# Paired replacements in an antibody Fv modelled against a DUF4351 protein

The target was a DUF4351 domain-containing protein from Chroococcales, possibly a single domain of the full protein. Its site was a helical surface on which the hydrophobic W65, I77 and L81 lay beside the acidic D62, E66 and D70 and the basic K73 and K74.

Target sequence: MRTFYPMSNHLQYQRLSQSQQEKMSALSDALSSVLNYGEEGLLIAIQILNNEKGQMRLSAYDLLWEKLDDIGKKKLIKLLLKS

Starting Fv: VH: QVQLQQSGPGLVKPSGTLSLTCAVSGASIADHGGWSWVRQSPGRGLEWIGGIKHGGNIKYSPSLKSRVTMSVDQPKNQFSLHLTSVTAADTAVYYCARLGFSSSYWGQGTLVTVSS VL: DIQLTQSPSSLSVSVGDRVTITCRASQADENFIAWYQQKPGKAPKLLLYAYPKLASGVPSRFSGSGSGTDFTLTISSLQPEDFATYYCQHQISLNFFGGGTKVEIK

A model of the two together, with the target as the first chain:
């Protein structure tokens, strides 16, 4: 379930892994959808992930990393370094 | 919280097969990548053995590729290492790990000794 | 294959010292480096990723820099808990580690 954009307030549950797993699954689906659009999709993916905070944001960047091929990984790092 | 628990024998005879298993809790192996085996010989540094990419593709260190196999048991949420034709040079502490971009999680380590 | 060479192999330093550890990649392009800390008897811990970014919970006295083939880890003022061995690691494709740098408190 990708509900972070409208329902982000539930991110406060550190010990409740079920809700976090559902949110990660929704993020995974959203990332897969936007990554089909090359570098523009990657920029959108970064915007989606920058709405996350704390440990969830780190986990979301790990997920993005895992979906990228080597070329995409290099682009991600270059984009993060320019910011 | 992702946790990795290792199991497998700590003693293997020369020319035998080293087999270790890593049980994962707090995350599904199928949903992530970076599931890896790393070893550390006594007095030596860390050596990456291989890793499972998101989607299931497996990469191996070229120096070990001819002798190593990694696999996933999805129902049990476990991944395993098999290293064949072992010699004393394969004596090491073996770690399973999830090597992410911005995070890492490690098993407790298993000393495996190759000895007659 | 990319090889990572760390220097020095060991350091003997005092609390409060500025410590610099280097990692050199064998190929000039497309190097993206993480740094790990390992204390005796423990699994390695991620310290820096994408070479300047701090992992969760890592103190700001740790910093990273570099480009091309040469990367550094700096500890601005060494603390007693920083005694450890430090490893660089390539983050893309094959996750090779450097040979390690042992930091010993004098």
């Amino acid at each position: 379930m990708r509900t972070f954009y409208p329902m982000s307030n539930h991110l406060q549950y550190q010990r409740l892994s079920q809700s976090q797993q559902e949110k990660m699954s929704a993020l995974s689906d959203a990332l897969s959808s936007v990554l089909n659009y090359g570098e523009e999709g990657l920029l959108i993916a970064i915007q989606i992930l920058n709405n996350e905070k704390g440990q969830m944001r780190l986990s979301a960047y790990d997920l993005l990393w895992e979906k990228l091929d080597d070329i995409g990984k290099k682009k991600l790092i270059k984009l993060l370094l320019k910011s | 919280q992702v946790q990795l628990q290792q199991s497998g024998p700590g003693l293997v005879k020369p020319s035998g097969t080293l087999s270790l298993t890593c049980a994962v809790s707090g995350a599904s192996i199928a949903d992530h990548g970076g599931w890896s085996w790393v070893r550390q010989s006594p007095g030596r540094g860390l050596e990456w053995i291989g890793g499972i990419k998101h989607g299931g593709n497996i990469k191996y260190s070229p120096s070990l590729k001819s002798r190593v196999t990694m696999s996933v048991d999805q129902p049990k949420n476990q991944f395993s290492l098999h290293l064949t034709s072992v010699t004393a040079a394969d004596t090491a502490v073996y770690y399973c790990a999830r090597l992410g971009f911005s995070s890492s999680y490690w098993g407790q380590g298993t000393l495996v000794t190759v000895s007659s | 294959d990319i090889q990572l060479t760390q220097s020095p192999s060991s350091l003997s330093v005092s609390v409060g010292d500025r410590v610099t550890i280097t990692c050199r990649a064998s190929q000039a392009d497309e190097n993206f480096i993480a740094w790990y800390q390992q204390k005796p008897g423990k699994a390695p811990k991620l310290l820096l990723y994408a070479y300047p970014k701090l992992a969760s919970g890592v103190p700001s006295r740790f910093s990273g820099s570099g480009s091309g083939t040469d990367f550094t880890l700096t500890i601005s003022s060494l603390q007693p808990e920083d005694f450890a061995t430090y490893y660089c690691q390539h983050q893309i494709s094959l996750n090779f580690f450097g040979g390690g740098t042992k930091v010993e408190i004098k």

All structures and binding effects were predictions from computer-generated interfaces, and none was measured. Numbering ran sequentially along each chain. Binder residues are marked VH or VL, and unmarked residues belong to the target. Each design was made from, and compared with, the best one so far, called the template.

In the starting model, VH R98, S102 and S103 of CDR-H3 made polar contacts with D62, while VH F101 lay against Y61, W65 and I77. VL I92 of CDR-L3 rested on W65, D70, K73 and K74.

## 1. VL Y51M/S56R

The predicted effect of VL Y51M/S56R was that binding became neither stronger nor weaker. In CDR-L2, methionine took over the tyrosine's packing against L81, and the longer arginine hydrogen-bonded to Q55, which serine had only grazed. The added bond brought no net benefit, and the template was kept.

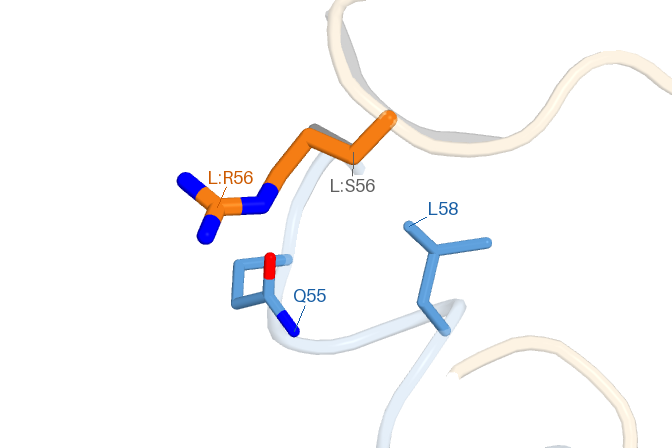
VL S56R near Q55 and L58, with the old side chain in gray, the new one in orange and target residues in blue. Only one of the repeated predictions is pictured each time, with dashes for its possible hydrogen bonds; some don't hold up in repeat predictions, and the text doesn't count them.

## 2. VH S103T and VL Y51N

With VH S103T and VL Y51N, the binder was expected to hold the target much as before. Threonine preserved the hydroxyl bond to D62 and added packing and a backbone bond, whereas the smaller asparagine nearly lost touch with L81. The pose shifted, and gains may have offset losses. The template stayed.

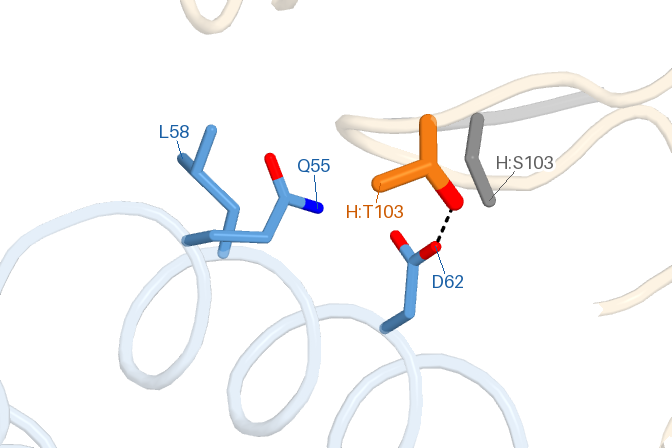
VH S103T with Q55, L58 and D62.

## 3. VH H32G and VL P52R

The design carrying VH H32G and VL P52R had a higher predicted affinity than the template. Glycine gave up most of the CDR-H1 histidine's contact with E66. In CDR-L2, where proline had made no lasting contact, arginine lay along L81 and hydrogen-bonded to its backbone. This new anchor plausibly helped, although the pose also moved and the VL E30 salt bridge to K74 was lost. Both replacements were carried forward.

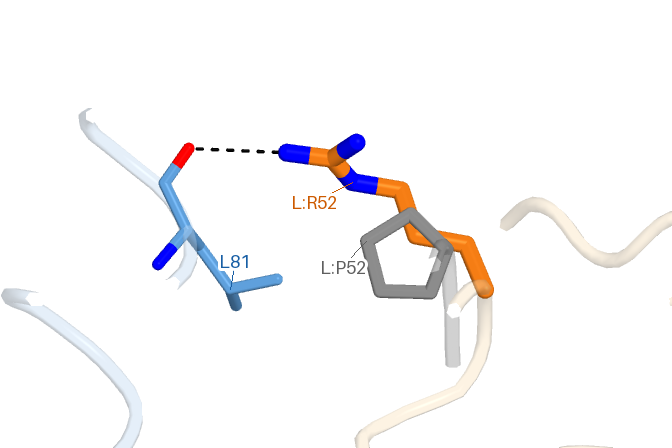
VL P52R beside L81.

## 4. VL D29F/Y49W

The binder was next modified through VL D29F/Y49W, and its predicted affinity fell sharply. VL D29 in CDR-L1 had formed a salt bridge with K74, which phenylalanine cannot do, and the framework residue VL Y49 had only skimmed L58 and L80. No reliable pose emerged, so lost charge pairing and added bulk remained conjectures. The template was retained.

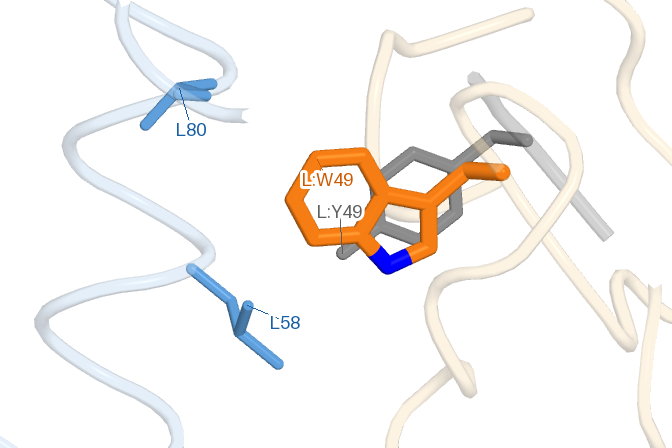
VL Y49W near L58 and L80.

## 5. VH G100D and VL S93G

Relative to the template, VH G100D with VL S93G made the modelled interaction far weaker. VH G100 in CDR-H3 had sat at the edge of W65 and E66, and VL S93 in CDR-L3 had brushed D70. The design could not be placed with confidence, but an aspartate near E66 might have been repelled. Neither replacement was kept.

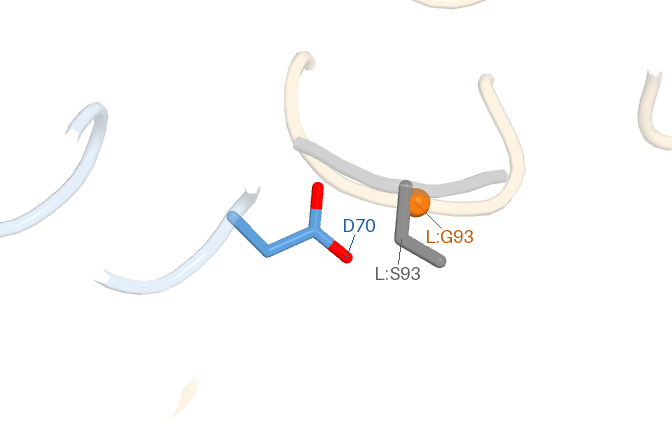
VL S93G near D70, with the variant laid onto the earlier design's pose.

## 6. VH H54Y and VL R52Y

VH H54Y with VL R52Y was predicted to weaken binding greatly. VH H54 in CDR-H2 had bonded to the K67 backbone and contacted K67, L68 and D69, while VL R52 had held L81. Both backbone-binding side chains were thus exchanged at once, and no dependable pose remained to show which mattered. The template stood.

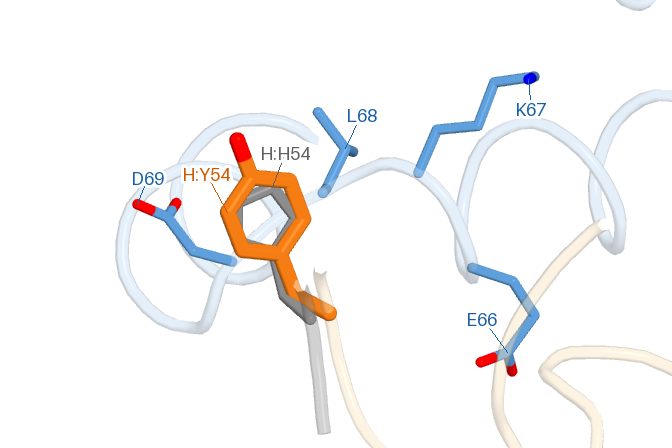
VH H54Y with E66, K67, L68 and D69.

## 7. VL F32A/Q91I

The predicted effect of VL F32A/Q91I was stronger binding. Alanine largely surrendered the CDR-L1 phenylalanine's packing on K74 and I77, and isoleucine replaced glutamine against W65. The pose shifted, bringing VL N31 onto L81. A nonpolar side chain may have suited the tryptophan better, or removing the ring may have let the binder settle differently. This design became the template.

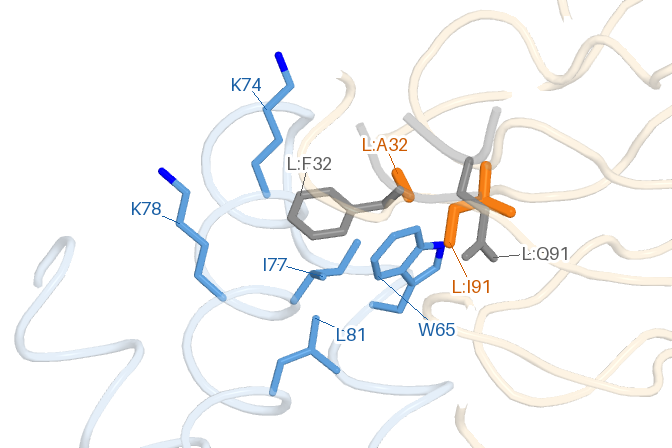
VL F32A/Q91I with W65, K74, I77, K78 and L81.

## 8. VH G100F and VL I92A

With VH G100F and VL I92A, the binder was expected to bind far less avidly. Phenylalanine pressed against the acidic D62 and E66, which glycine had scarcely reached. Alanine lost the isoleucine's packing across W65, D70, K73 and K74, leaving only a faint contact with D70, and the pose moved. Either the emptied patch or the added ring could have been responsible. Both were discarded.

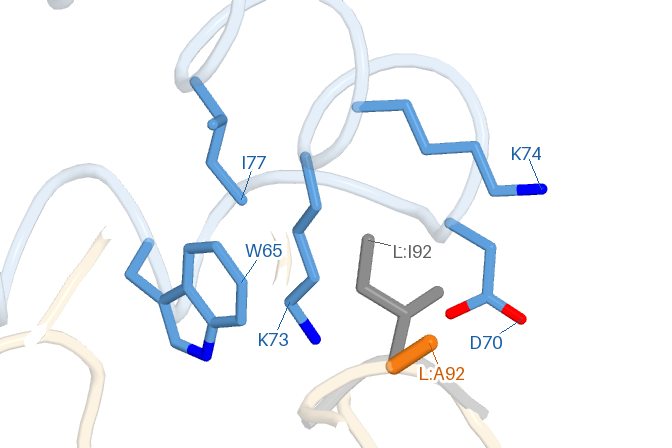
VL I92A with W65, D70, K73, K74 and I77.

## 9. VH G33R and VL S93G

The design with VH G33R and VL S93G showed higher computed affinity. Glycine in CDR-H1 had offered only a backbone bond to E66, whereas arginine lay across L63 and E66 and hydrogen-bonded to the side chain and backbone of S59. VH K53 gained a salt bridge to E66 as VH H54 let go of K67 and L68. VL G93, like serine, hardly met D70, so the arginine was the likelier contributor, and VH G100D the likelier liability in design 5. Both replacements entered the template.

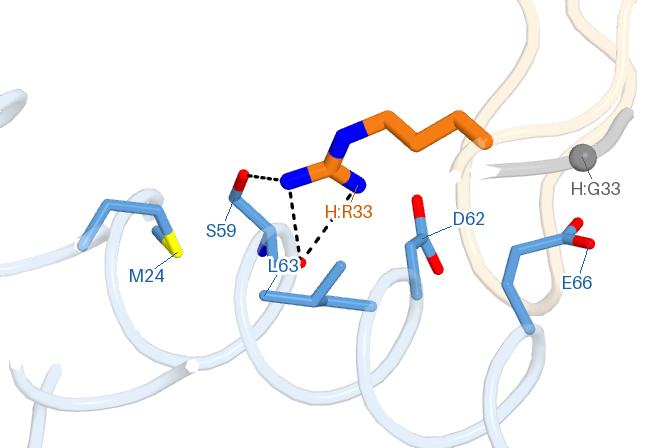
VH G33R with S59, D62, L63 and E66, the old binder laid onto the new pose.

## 10. VH S102Y and VL I92Y

When the binder was altered through VH S102Y and VL I92Y, its predicted affinity dropped steeply. VH Y102 lay on L58 and Y61 and kept the backbone bond to D62, but lacked serine's side-chain bonds to D62 and the L58 backbone. VL Y92 covered the isoleucine's patch and reached I77, while VH K53 lost its bonds to E66. The rings may have been too bulky despite their extra contacts. The template was unchanged.

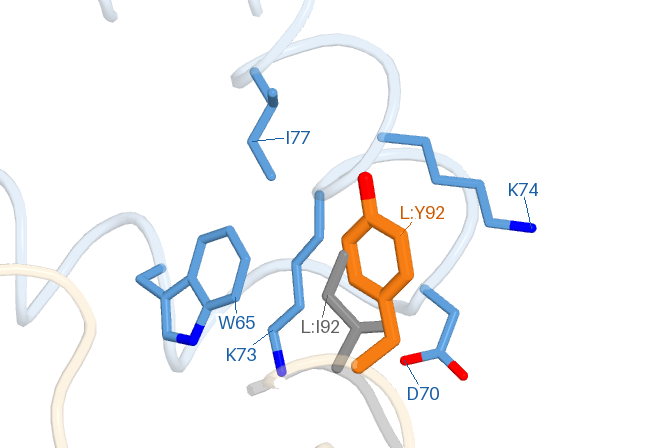
VL I92Y with W65, D70, K73, K74 and I77.

## 11. VH H54Y and VL I92V

Relative to the template, VH H54Y with VL I92V left the modelled interaction about as strong. Neither residue at VH 54 engaged the target steadily, unlike the histidine in the template for design 6. Valine preserved all the isoleucine's partners, suggesting that a smaller branched side chain sufficed. The template was not replaced.

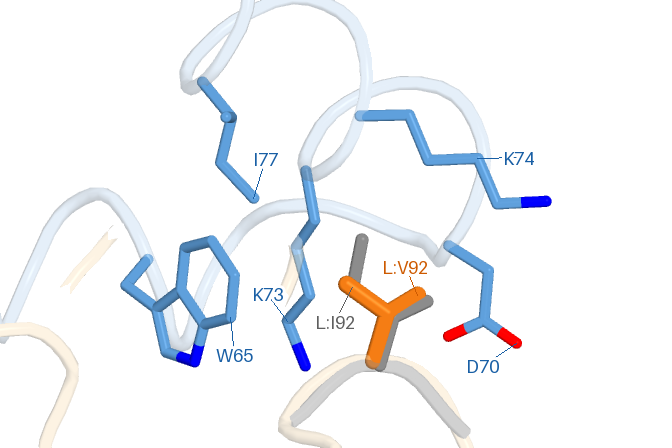
VL I92V with W65, D70, K73, K74 and I77.

## 12. VH F101Y and VL I91V

For VH F101Y with VL I91V, the prediction was much weaker binding. Tyrosine still touched W65 but lost the phenylalanine's packing on I77 and L80 and its backbone bond to D62. Valine stayed on W65, while VH R33 released S59 and L63. The added hydroxyl may have fitted this hydrophobic surface poorly, though it was not tested alone. The template was kept.

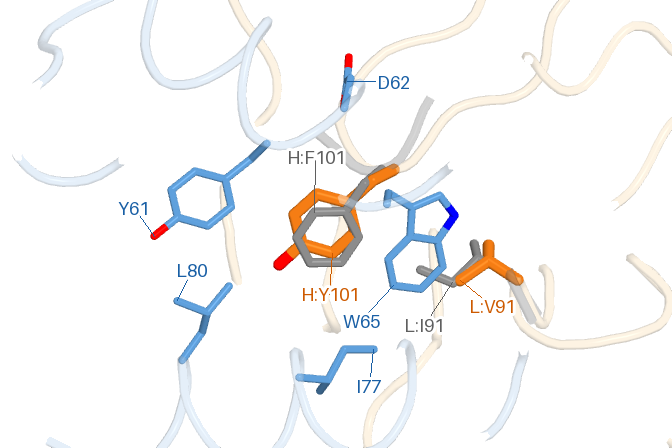
VH F101Y and VL I91V with Y61, D62, W65, I77 and L80.

## 13. VH L99M and VL E30R

The expected effect of VH L99M with VL E30R was far weaker binding. In CDR-H3, methionine remained as marginal to E66 as leucine had been. In CDR-L1, glutamate had rested against K74, and arginine put a positive charge beside that lysine. Repulsion was a plausible cause, accompanied by loss of the VH K53 salt bridge. Neither replacement was adopted.

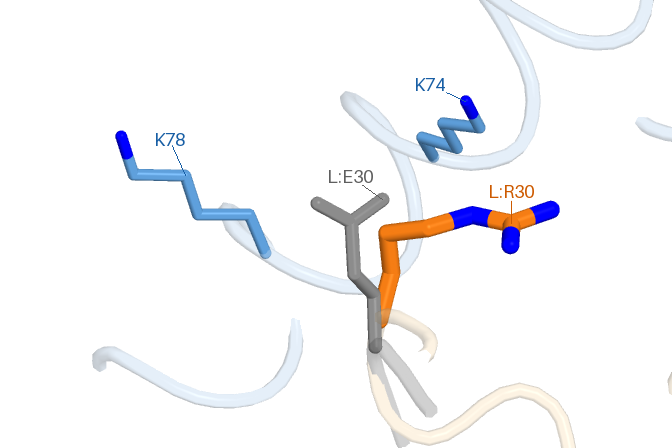
VL E30R near K74 and K78.

## 14. VH S102D and VL G93D

With VH S102D and VL G93D, the binder was predicted to bind less avidly. VH D102 found backbone bonds at Y61 and D62 but brought its carboxylate close to that of D62, which serine had hydrogen-bonded. VL D93 likewise approached D70, where glycine had been uncharged. Repulsion probably outweighed the new contacts, and the template stayed.

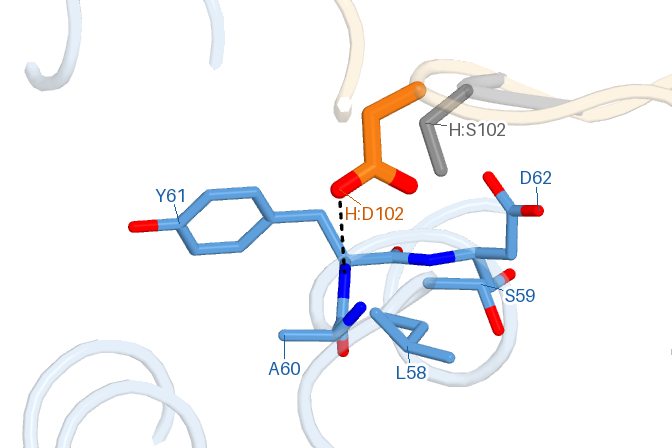
VH S102D with L58, S59, Y61 and D62.

## 15. VH L99P and VL G93R

The design bearing VH L99P and VL G93R had a far lower predicted affinity. Arginine came close to the like-charged K74 instead of pairing with D70. Proline, like leucine, hardly reached E66 but could have distorted CDR-H3, and VH R33 lost part of its hold on S59 and its contact with L63. The template was retained.

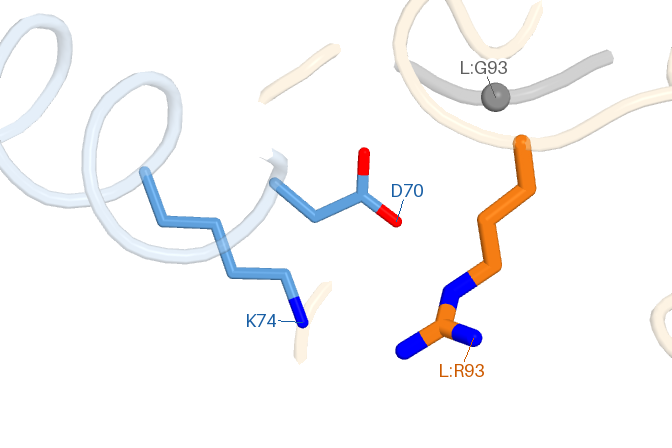
VL G93R with D70 and K74.

## 16. VH F101L/S102K

The binder was then modified through VH F101L/S102K, and its predicted affinity held roughly steady. Leucine kept W65 and the backbone bond to D62 but lost I77 and L80. Lysine traded serine's side-chain bonds for packing on L58 and Y61. VH K53 released E66, while VH H54 gained backbone bonds at K67 and L68, perhaps in compensation. Lost contacts alone therefore did not fully explain designs 10 and 12. The template stood.

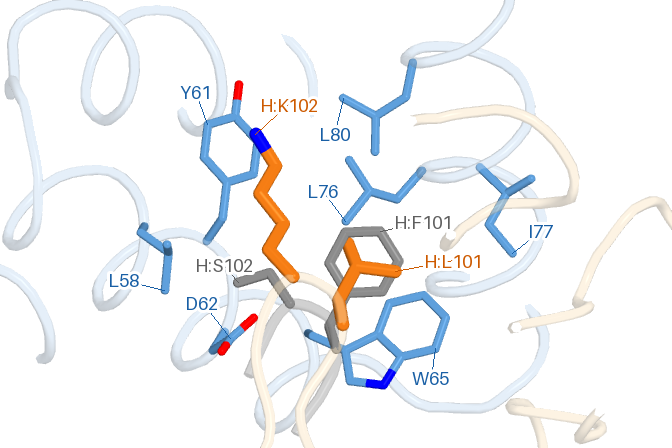
VH F101L/S102K with L58, Y61, D62, W65, I77 and L80.

## 17. VH R33L and VL G93T

Relative to the template, VH R33L with VL G93T made the computed interaction weaker. Leucine packed on D62, L63 and E66 but could not reproduce the arginine's bonds to S59. Threonine gained a hydrogen bond to D70, and the pose shifted. The result was consistent with a preference for arginine beside this acidic surface, and neither replacement was kept.

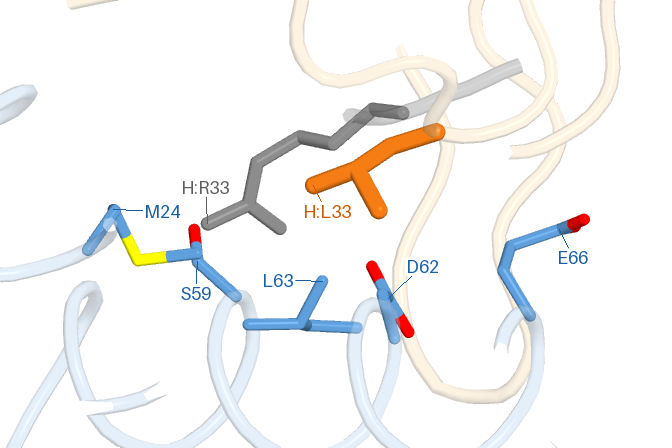
VH R33L with S59, D62, L63 and E66, the old binder laid onto the new pose.

## The final design and what the predictions favored

Design 9 was the best overall, combining VH H32G/G33R with VL F32A/P52R/Q91I/S93G. It was predicted to bind far better than the starting Fv, with moderate confidence in its interface.

Final Fv: VH: QVQLQQSGPGLVKPSGTLSLTCAVSGASIADGRGWSWVRQSPGRGLEWIGGIKHGGNIKYSPSLKSRVTMSVDQPKNQFSLHLTSVTAADTAVYYCARLGFSSSYWGQGTLVTVSS VL: DIQLTQSPSSLSVSVGDRVTITCRASQADENAIAWYQQKPGKAPKLLLYAYRKLASGVPSRFSGSGSGTDFTLTISSLQPEDFATYYCQHIIGLNFFGGGTKVEIK

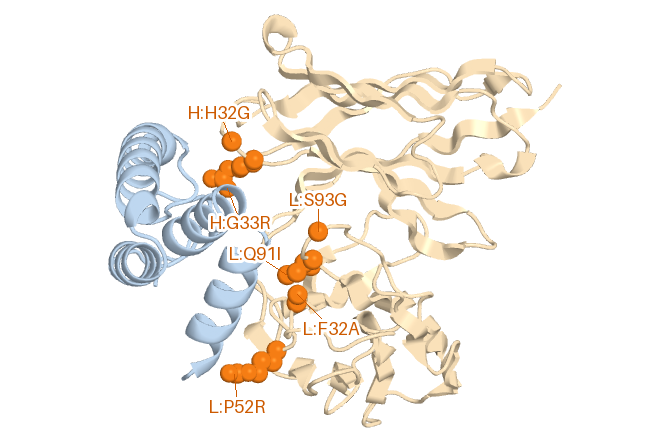
The whole final complex, with the target in pale blue, the binder in pale orange and side chains that differ from the start as orange spheres.

Because replacements came in pairs, preferences at single positions were inferences. The predictions favored nonpolar contacts around W65: phenylalanine or leucine at VH 101, isoleucine at VL 91, and isoleucine or valine at VL 92, with a small residue at VL 32. Along the acidic side they favored arginine at VH 33 reaching S59, lysine at VH 53 beside E66, and hydroxyl side chains at VH 102 and 103 facing D62, although lysine was tolerated at VH 102 alongside VH L101. Arginine at VL 52 suited L81 and its backbone.

The predictions disfavored designs that placed acidic residues near D62 or D70, or basic residues near K74. They also counted against designs with aspartate or phenylalanine in place of VH G100, alanine at VL 92, or tyrosine at VH 101, VH 102, VL 52 or VL 92.